User: Which surface of the target does this nanobody cover? The target is an 8.9 kDa family member from Strongyloidea, and both chains are numbered sequentially, without antibody numbering.

Target: MQRVVVLFALVALICAQNNRLPCGFTCTRTAEFRVSIDGRMTTATCTANNANPAERCPGCCQARALAAGLTANRAGGFPSNNGVDCVCCINNPC

Starting nanobody: QVKLQESGGGLVQPGESLTLSCAVSVRVSDFIPVGWYRQAPGKQREMVASIMSDGSTYYLDSVKGRFTVSRDNTKNTVKLQMNSLKPEDTAIYYCNAHGLRGGLFKSYWGQGTQVTVSS

The two are predicted to dock like this:
């Protein structure tokens, strides 16, 4: 019983590390996160092309925060000056 | 309390210019980014222009070369110079700023100012 609980805790830590974010307030043009779609782990990226960037970038950047175990109100997103990427900003207080 | 107040909207003829101004009640340099959105009736709100803390800018493709965003950290204002206005630029224009407040990444909006370009 105790060894099974320790194994679950270790697996949870490993899964959380796959979406781990830098500590503090950070912004990036290369935002990625792992999400399960129909049982398959998929890498999602935040891009502004092919959609309304003002709508897509906040949503994608907030989903990245949620995947890391944070709340959406710690993150925001907006289009990059490179025309294709979102800039994702997040405060991870660690 | 953070307040954003827009001014400079109005009715103009095609090809004319307007300058929108946004007064920010706190230090504007505290925000990443600051900028302008617009929304026409029946359409989604779109980011028109923004300026990052490092001075880099973003522009919507349809306004590039016609619109210029600037920030004055001394006066705590954000401006949008709109040249060569077209009827499709008709919208409510909103000032927007994002920043850390109390550990959260908060978004602040002005009330909006109407820009109408006659057809």
């Amino acid at each position: 019983m105790q060894r099974v609980v320790v194994l679950f805790a270790l697996v949870a830590l490993i899964c959380a590390q796959n979406n781990r974010l830098p500590c503090g307030f950070t912004c990036t043009r290369t935002a990625e996160f792992r999400v399960s779609i129909d049982g398959r782990m998929t890498t999602a990226t935040c891009t502004a092309n092919n959609a309304n960037p003002a709508e897509r970038c906040p949503g994608c950047c907030q989903a990245r925060a949620l995947a890391a175990g944070l709340t959406a109100n710690r993150a925001g997103g907006f289009p990059s000056n490179n025309g294709v990427d979102c800039v994702c900003c997040i405060n991870n207080p660690c | 309390q953070v307040k954003l107040q827009e001014s400079g909207g109005g009715l103009v003829q095609p090809g004319e210019s307007l300058t929108l101004s946004c007064a920010v009640s706190v230090r504007v340099s505290d925000f990443i980014p600051v900028g302008w959105y617009r929304q026409a009736p029946g359409k989604q709100r779109e980011m028109v222009a923004s300026i990052m803390s490092d001075g880099s800018t973003y522009y919507l493709d349809s306004v590039k070369g016609r619109f210029t965003v600037s920030r004055d950290n001394t006066k705590n204002t954000v401006k949008l110079q709109m040249n060569s206005l077209k009827p499709e630029d008709t919208a409510i224009y909103y000032c927007n700023a994002h920043g850390l407040r109390g550990g959260l990444f908060k978004s602040y909006w002005g009330q909006g100012t109407q820009v109408t370009v006659s057809s």

Reply: It covers a largely nonpolar patch of strands and the helices beside them. CDR3 meets target F25, N73 to G76, C89 and N91, while CDR1 and CDR2 meet target F78 and P79. The framework reaches target N52, A54, E55 and P79. All structures here, and all verdicts on whether binding rises, falls or holds, are computed rather than measured.

User: Does F105L in CDR3 sacrifice binding strength?

Reply: No, predicted strength improves, and this mutant becomes the parent. Leucine keeps the ring's contacts with target F25, A75 and G76 and the backbone hydrogen bond to N73, but gives up R74 and C89. Elsewhere, binder M47 gains target A54, M52 gains target V87, and D54 forms a salt bridge with target R29, while binder R45 loses its hydrogen bond to target N52. The smaller side chain may let the nanobody settle differently.

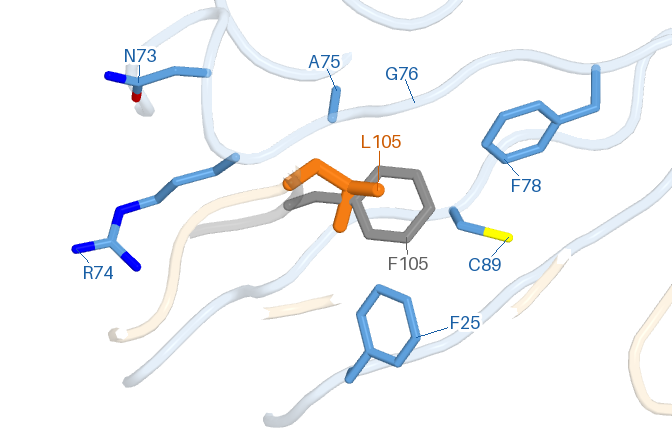
F105L near target F25, N73, A75 and G76, with the old side chain gray, the new one orange and target residues blue. Dashes in these pictures mark polar contacts in a single prediction; the description keeps to bonds found in a majority of the models.

User: How does L104I rate as a modification?

Reply: Most likely very harmful. Binder L104 lies against target N73 and R74 in a helix, whereas the isoleucine mutant has no reliable predicted pose. The two are isomers, so branching right next to the backbone may be the difficulty.

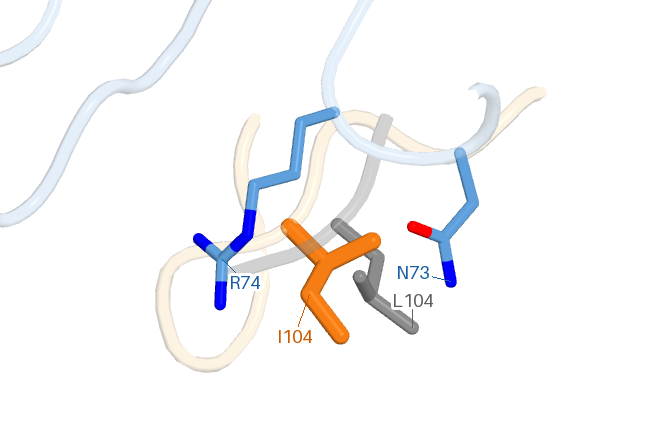
L104I beside target N73 and R74.

User: Can Y58N in CDR2 be regarded as beneficial?

Reply: No, it is predicted to be strongly detrimental. The tyrosine rests on target P79, and with asparagine the binder's placement becomes uncertain. Aromatic rings pack well against proline, which a short amide probably cannot imitate.

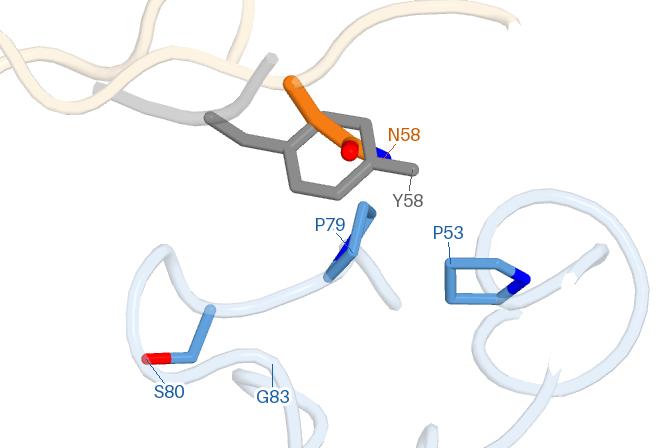
Y58N with target P53, P79, S80 and G83.

User: Would the L104P mutant outcompete the parent?

Reply: No, it is expected to lose badly. Leucine's contacts with target N73 and R74 give way to no dependable arrangement. Proline, like isoleucine, restricts the backbone, and it may distort CDR3 beside the hydrogen bonds made by binder residues 103 and 105.

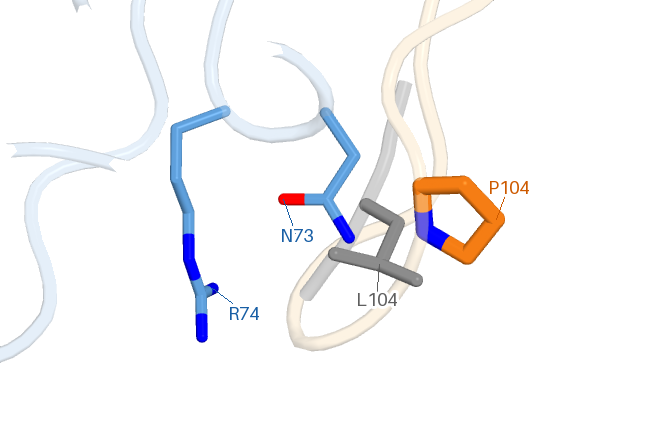
L104P next to target N73 and R74.

User: What is the predicted consequence of M52A in CDR2?

Reply: Probably no real change in engagement, so the parent keeps M52. Methionine touches target F78 and V87, while alanine makes no consistent contact. Binder I32 picks up target F78 and C89, which may compensate.

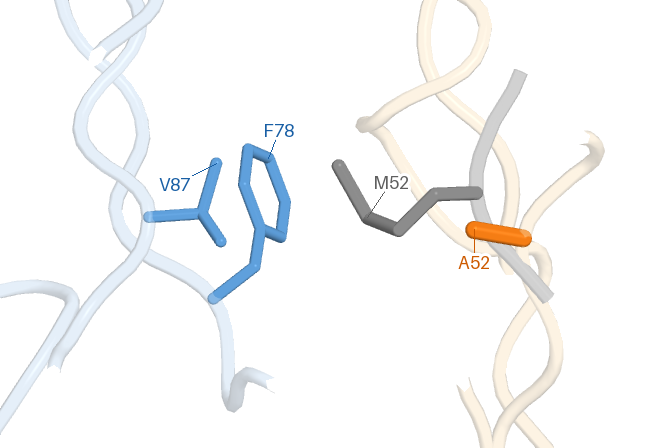
M52A near target F78 and V87.

User: Would you expect L105R to loosen the binder's hold?

Reply: Yes, the predicted hold loosens sharply. Leucine sits on target F25, A75 and G76, but the arginine mutant finds no convincing pose. Burying a charge on this nonpolar patch, close to target R74, is likely costly.

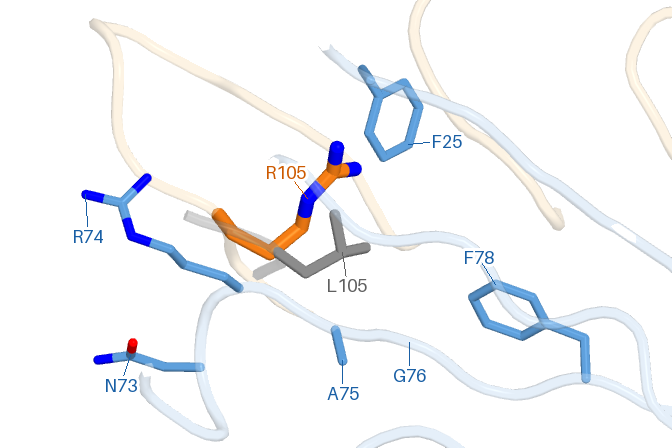
L105R laid onto the parent's pose, near target F25, R74, A75 and G76.

User: Does G103K in CDR3 give up binding strength?

Reply: Yes, a great deal of predicted strength is lost. The glycine backbone hydrogen-bonds to target R74 and N91, and with lysine no trustworthy complex emerges. A side chain may crowd that close approach or disfavor a bend that glycine allows.

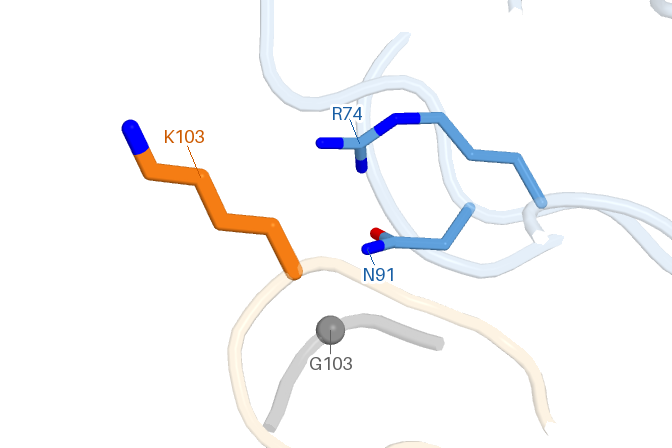
G103K beside target R74 and N91.

User: How would you rate I32V in CDR1?

Reply: Very harmful, most likely. Isoleucine contacts target F25, while the valine mutant cannot be placed with confidence. Shorter reach may matter, but that contact hardly explains so large an effect from one methyl group.

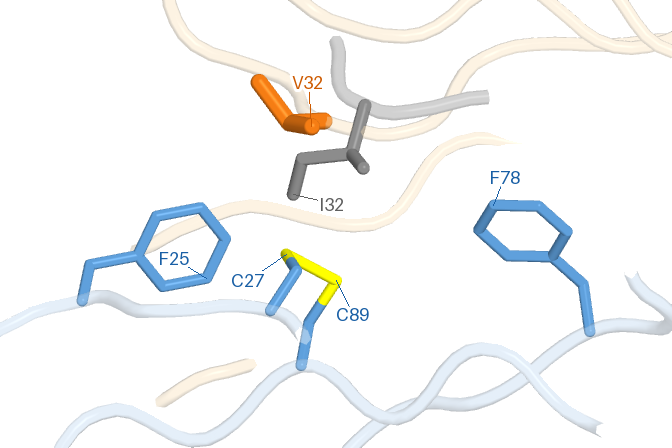
I32V with target F25, C27, F78 and C89.

User: Is G103P beneficial for engaging the target?

Reply: No, it is computed to be highly detrimental. Glycine's hydrogen bonds to target R74 and N91 are replaced by no clear binding mode. Proline locks the backbone where flexibility is probably needed.

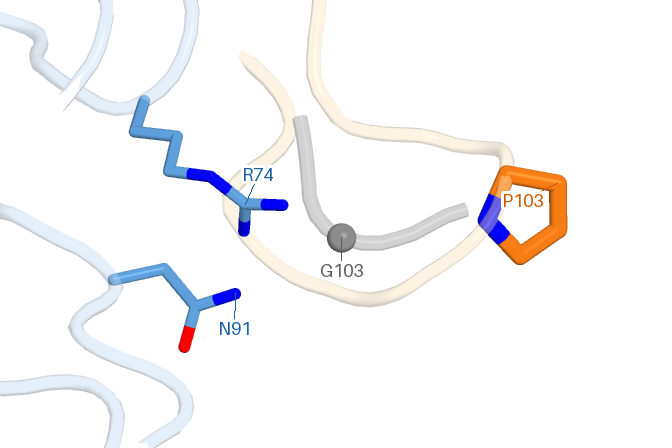
G103P overlaid on the parent's pose, by target R74 and N91.

User: Would G103E beat the parent for the target?

Reply: No, it would plausibly lose by a wide margin. Glutamate might pair with target R74 in principle, yet the pose that glycine supports through R74 and N91 becomes unreliable. With lysine also faring poorly, the sign of the charge seems not to be the issue.

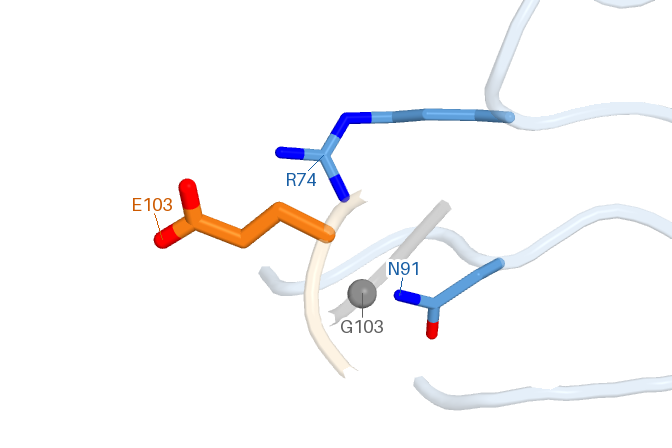
G103E superimposed on the parent's pose, near target R74 and N91.

User: What does G103D do to engagement?

Reply: It probably weakens it greatly. The shorter acid also leaves the complex unresolved, where glycine bonds to target R74 and N91. Every substitution here fits a need for glycine's small size or backbone freedom.

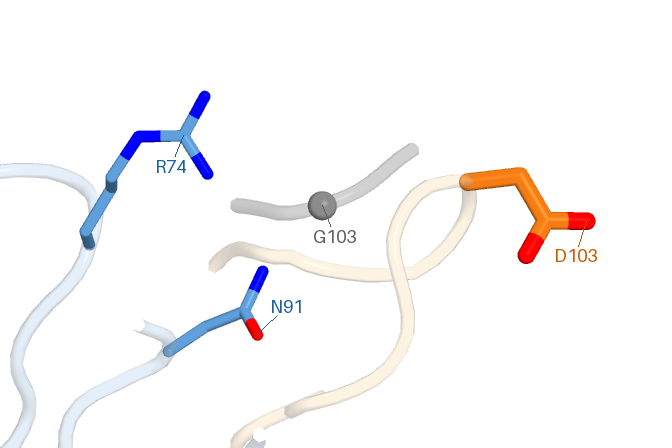
G103D placed on the parent's pose, beside target R74 and N91.

User: Should L100W in CDR3 loosen the hold?

Reply: Yes, it is predicted to loosen it severely. Leucine fits against target F25 and N91, and the tryptophan mutant has no credible docking position. The indole is plausibly too bulky for that space.

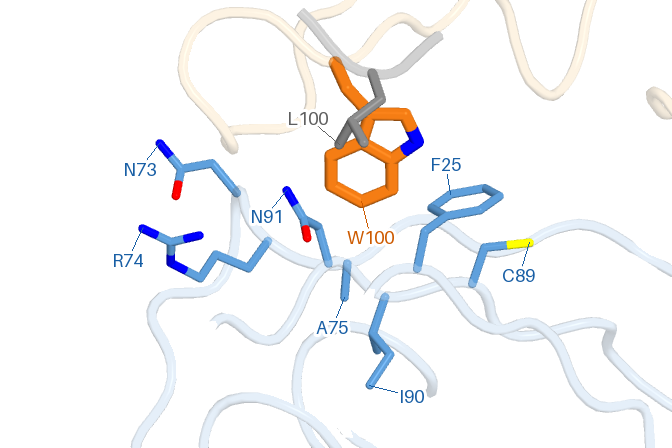
L100W among target F25, R74, C89 and N91.

User: Does S56W in CDR2 cost binding strength?

Reply: Yes, the modelled cost is large. In the parent, serine hydrogen-bonds to R29 in a target loop, while tryptophan leaves the binder's position in doubt. Losing the hydroxyl, adding bulk or both could be responsible.

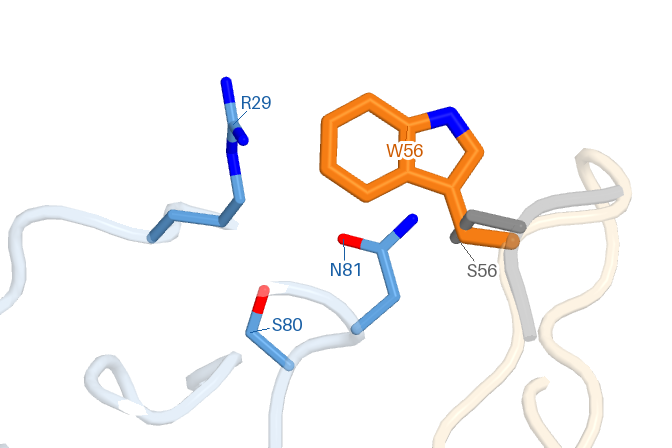
S56W near target R29, S80 and N81.

User: How does L104F rate?

Reply: Beneficial, most likely, and it joins F105L in the new parent. Phenylalanine touches target N73 and R74, just as leucine does, so the contacts alone do not explain the gain. A flat ring may cover these side chains better, without restricting the backbone as isoleucine and proline do.

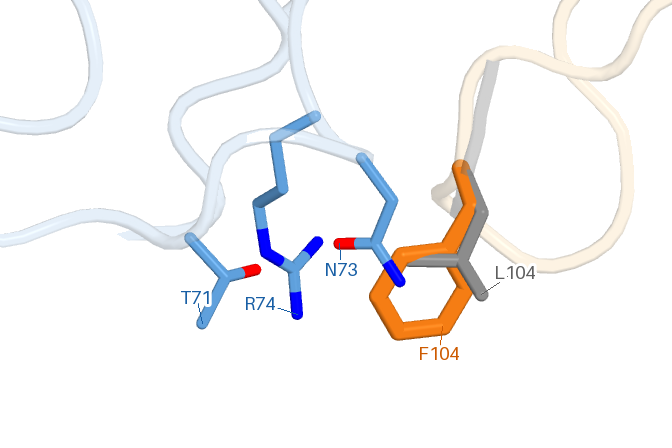
L104F with target T71, N73 and R74.

User: Can P33F in CDR1 be counted as beneficial?

Reply: Yes, it is predicted to help, and the parent now carries P33F/L104F/F105L. Both proline and phenylalanine contact target F78, but the aromatic ring presumably offers more surface. Neighboring binder I32 also gains target C27 and C89, suggesting that CDR1 sits more snugly.

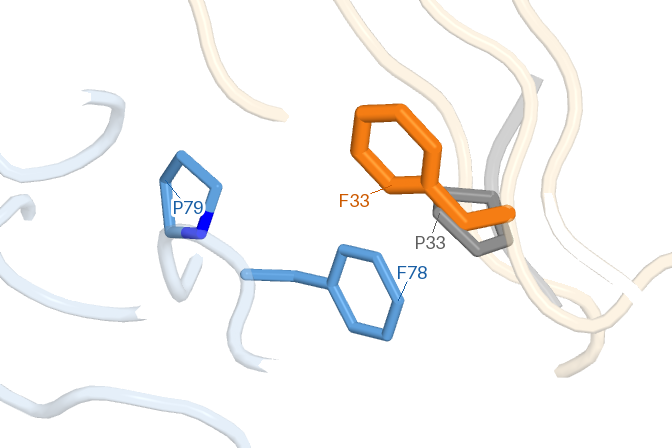
P33F beside target F78 and P79.

User: Would L105N outcompete this parent?

Reply: No, it is expected to fall far behind. Leucine now contacts target F25 and A75 and keeps its backbone bond to N73, whereas asparagine yields no settled pose. The two are similar in size, so polarity is the likely problem.

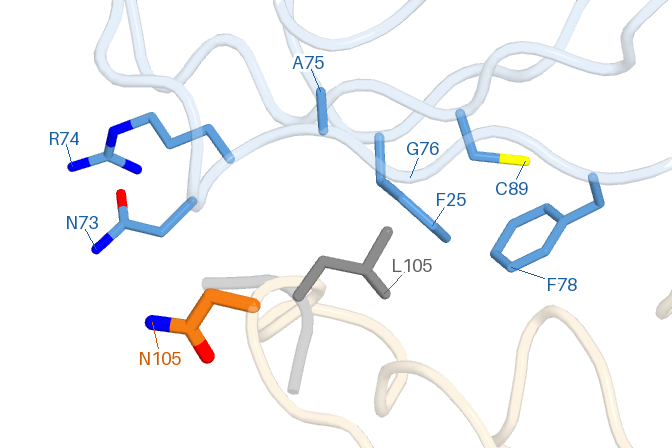
L105N laid onto the parent's pose, near target F25, N73 and A75.

User: What follows from L105F, which restores the starting residue?

Reply: Probably weaker engagement, so leucine stays. The ring keeps target F25, A75 and the N73 backbone bond and adds R74 and C89, but binder I32 loses target C89. Phenylalanine may crowd its neighbors, and touching more residues need not mean fitting better.

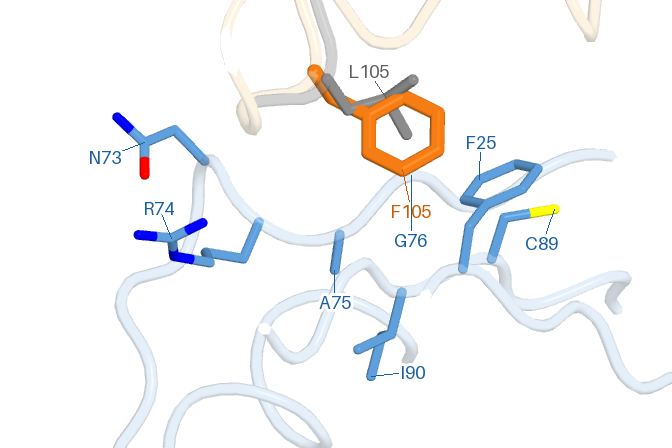
L105F with target F25, R74, A75 and C89.

User: Would you expect L105S to loosen the hold?

Reply: Yes, it is predicted to loosen markedly. Leucine covers target F25 and A75, while the serine mutant has no well-defined placement. A small polar side chain probably leaves that nonpolar patch unfilled.

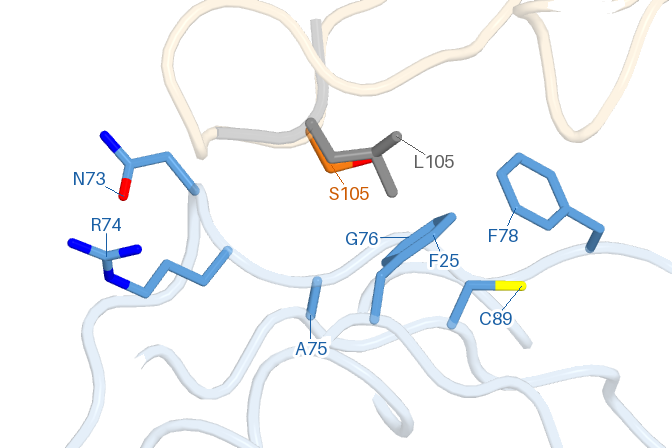
L105S overlaid on the parent's pose, by target F25, N73 and A75.

User: Which design comes out best overall?

Reply: P33F/L104F/F105L, which has a confidently modelled interface and is predicted to bind far better than the starting nanobody.

Its sequence is: QVKLQESGGGLVQPGESLTLSCAVSVRVSDFIFVGWYRQAPGKQREMVASIMSDGSTYYLDSVKGRFTVSRDNTKNTVKLQMNSLKPEDTAIYYCNAHGLRGGFLKSYWGQGTQVTVSS

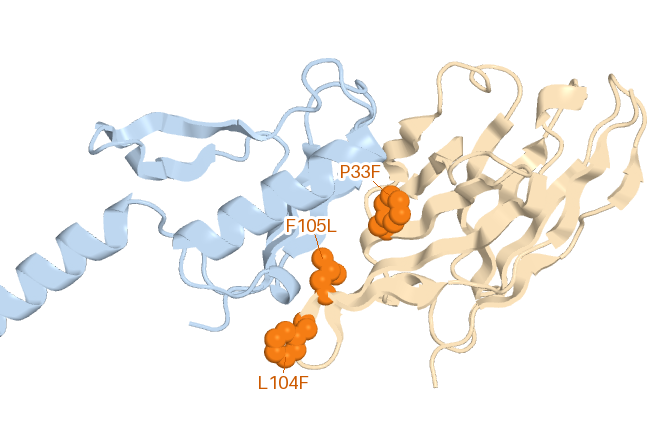
The whole final complex, with the target pale blue, the binder pale orange and side chains that differ from the start as orange spheres.

User: What does this target want from a binder?

Reply: The predictions favor closely fitted nonpolar side chains on its strands, with backbone hydrogen bonds alongside. In CDR3, that means leucine at 100 against target F25 and N91, glycine at 103 bonding to R74 and N91, and phenylalanine at 104 over N73 and R74. Position 105 does best with leucine, which covers target F25 and A75 while its backbone bonds to N73.

In CDR1, they favor isoleucine at 32 against target F25, C27, F78 and C89, and phenylalanine at 33 on F78. In CDR2, they favor tyrosine at 58 on target P79 and a small polar serine at 56, which joins binder D54 in engaging target R29. Position 52 tolerates alanine.

They argue against replacing G103, putting isoleucine or proline at 104, and placing polar or charged residues at 105, where phenylalanine is also a step down. Tryptophan at 56 or 100, valine at 32 and asparagine at 58 are likewise best avoided.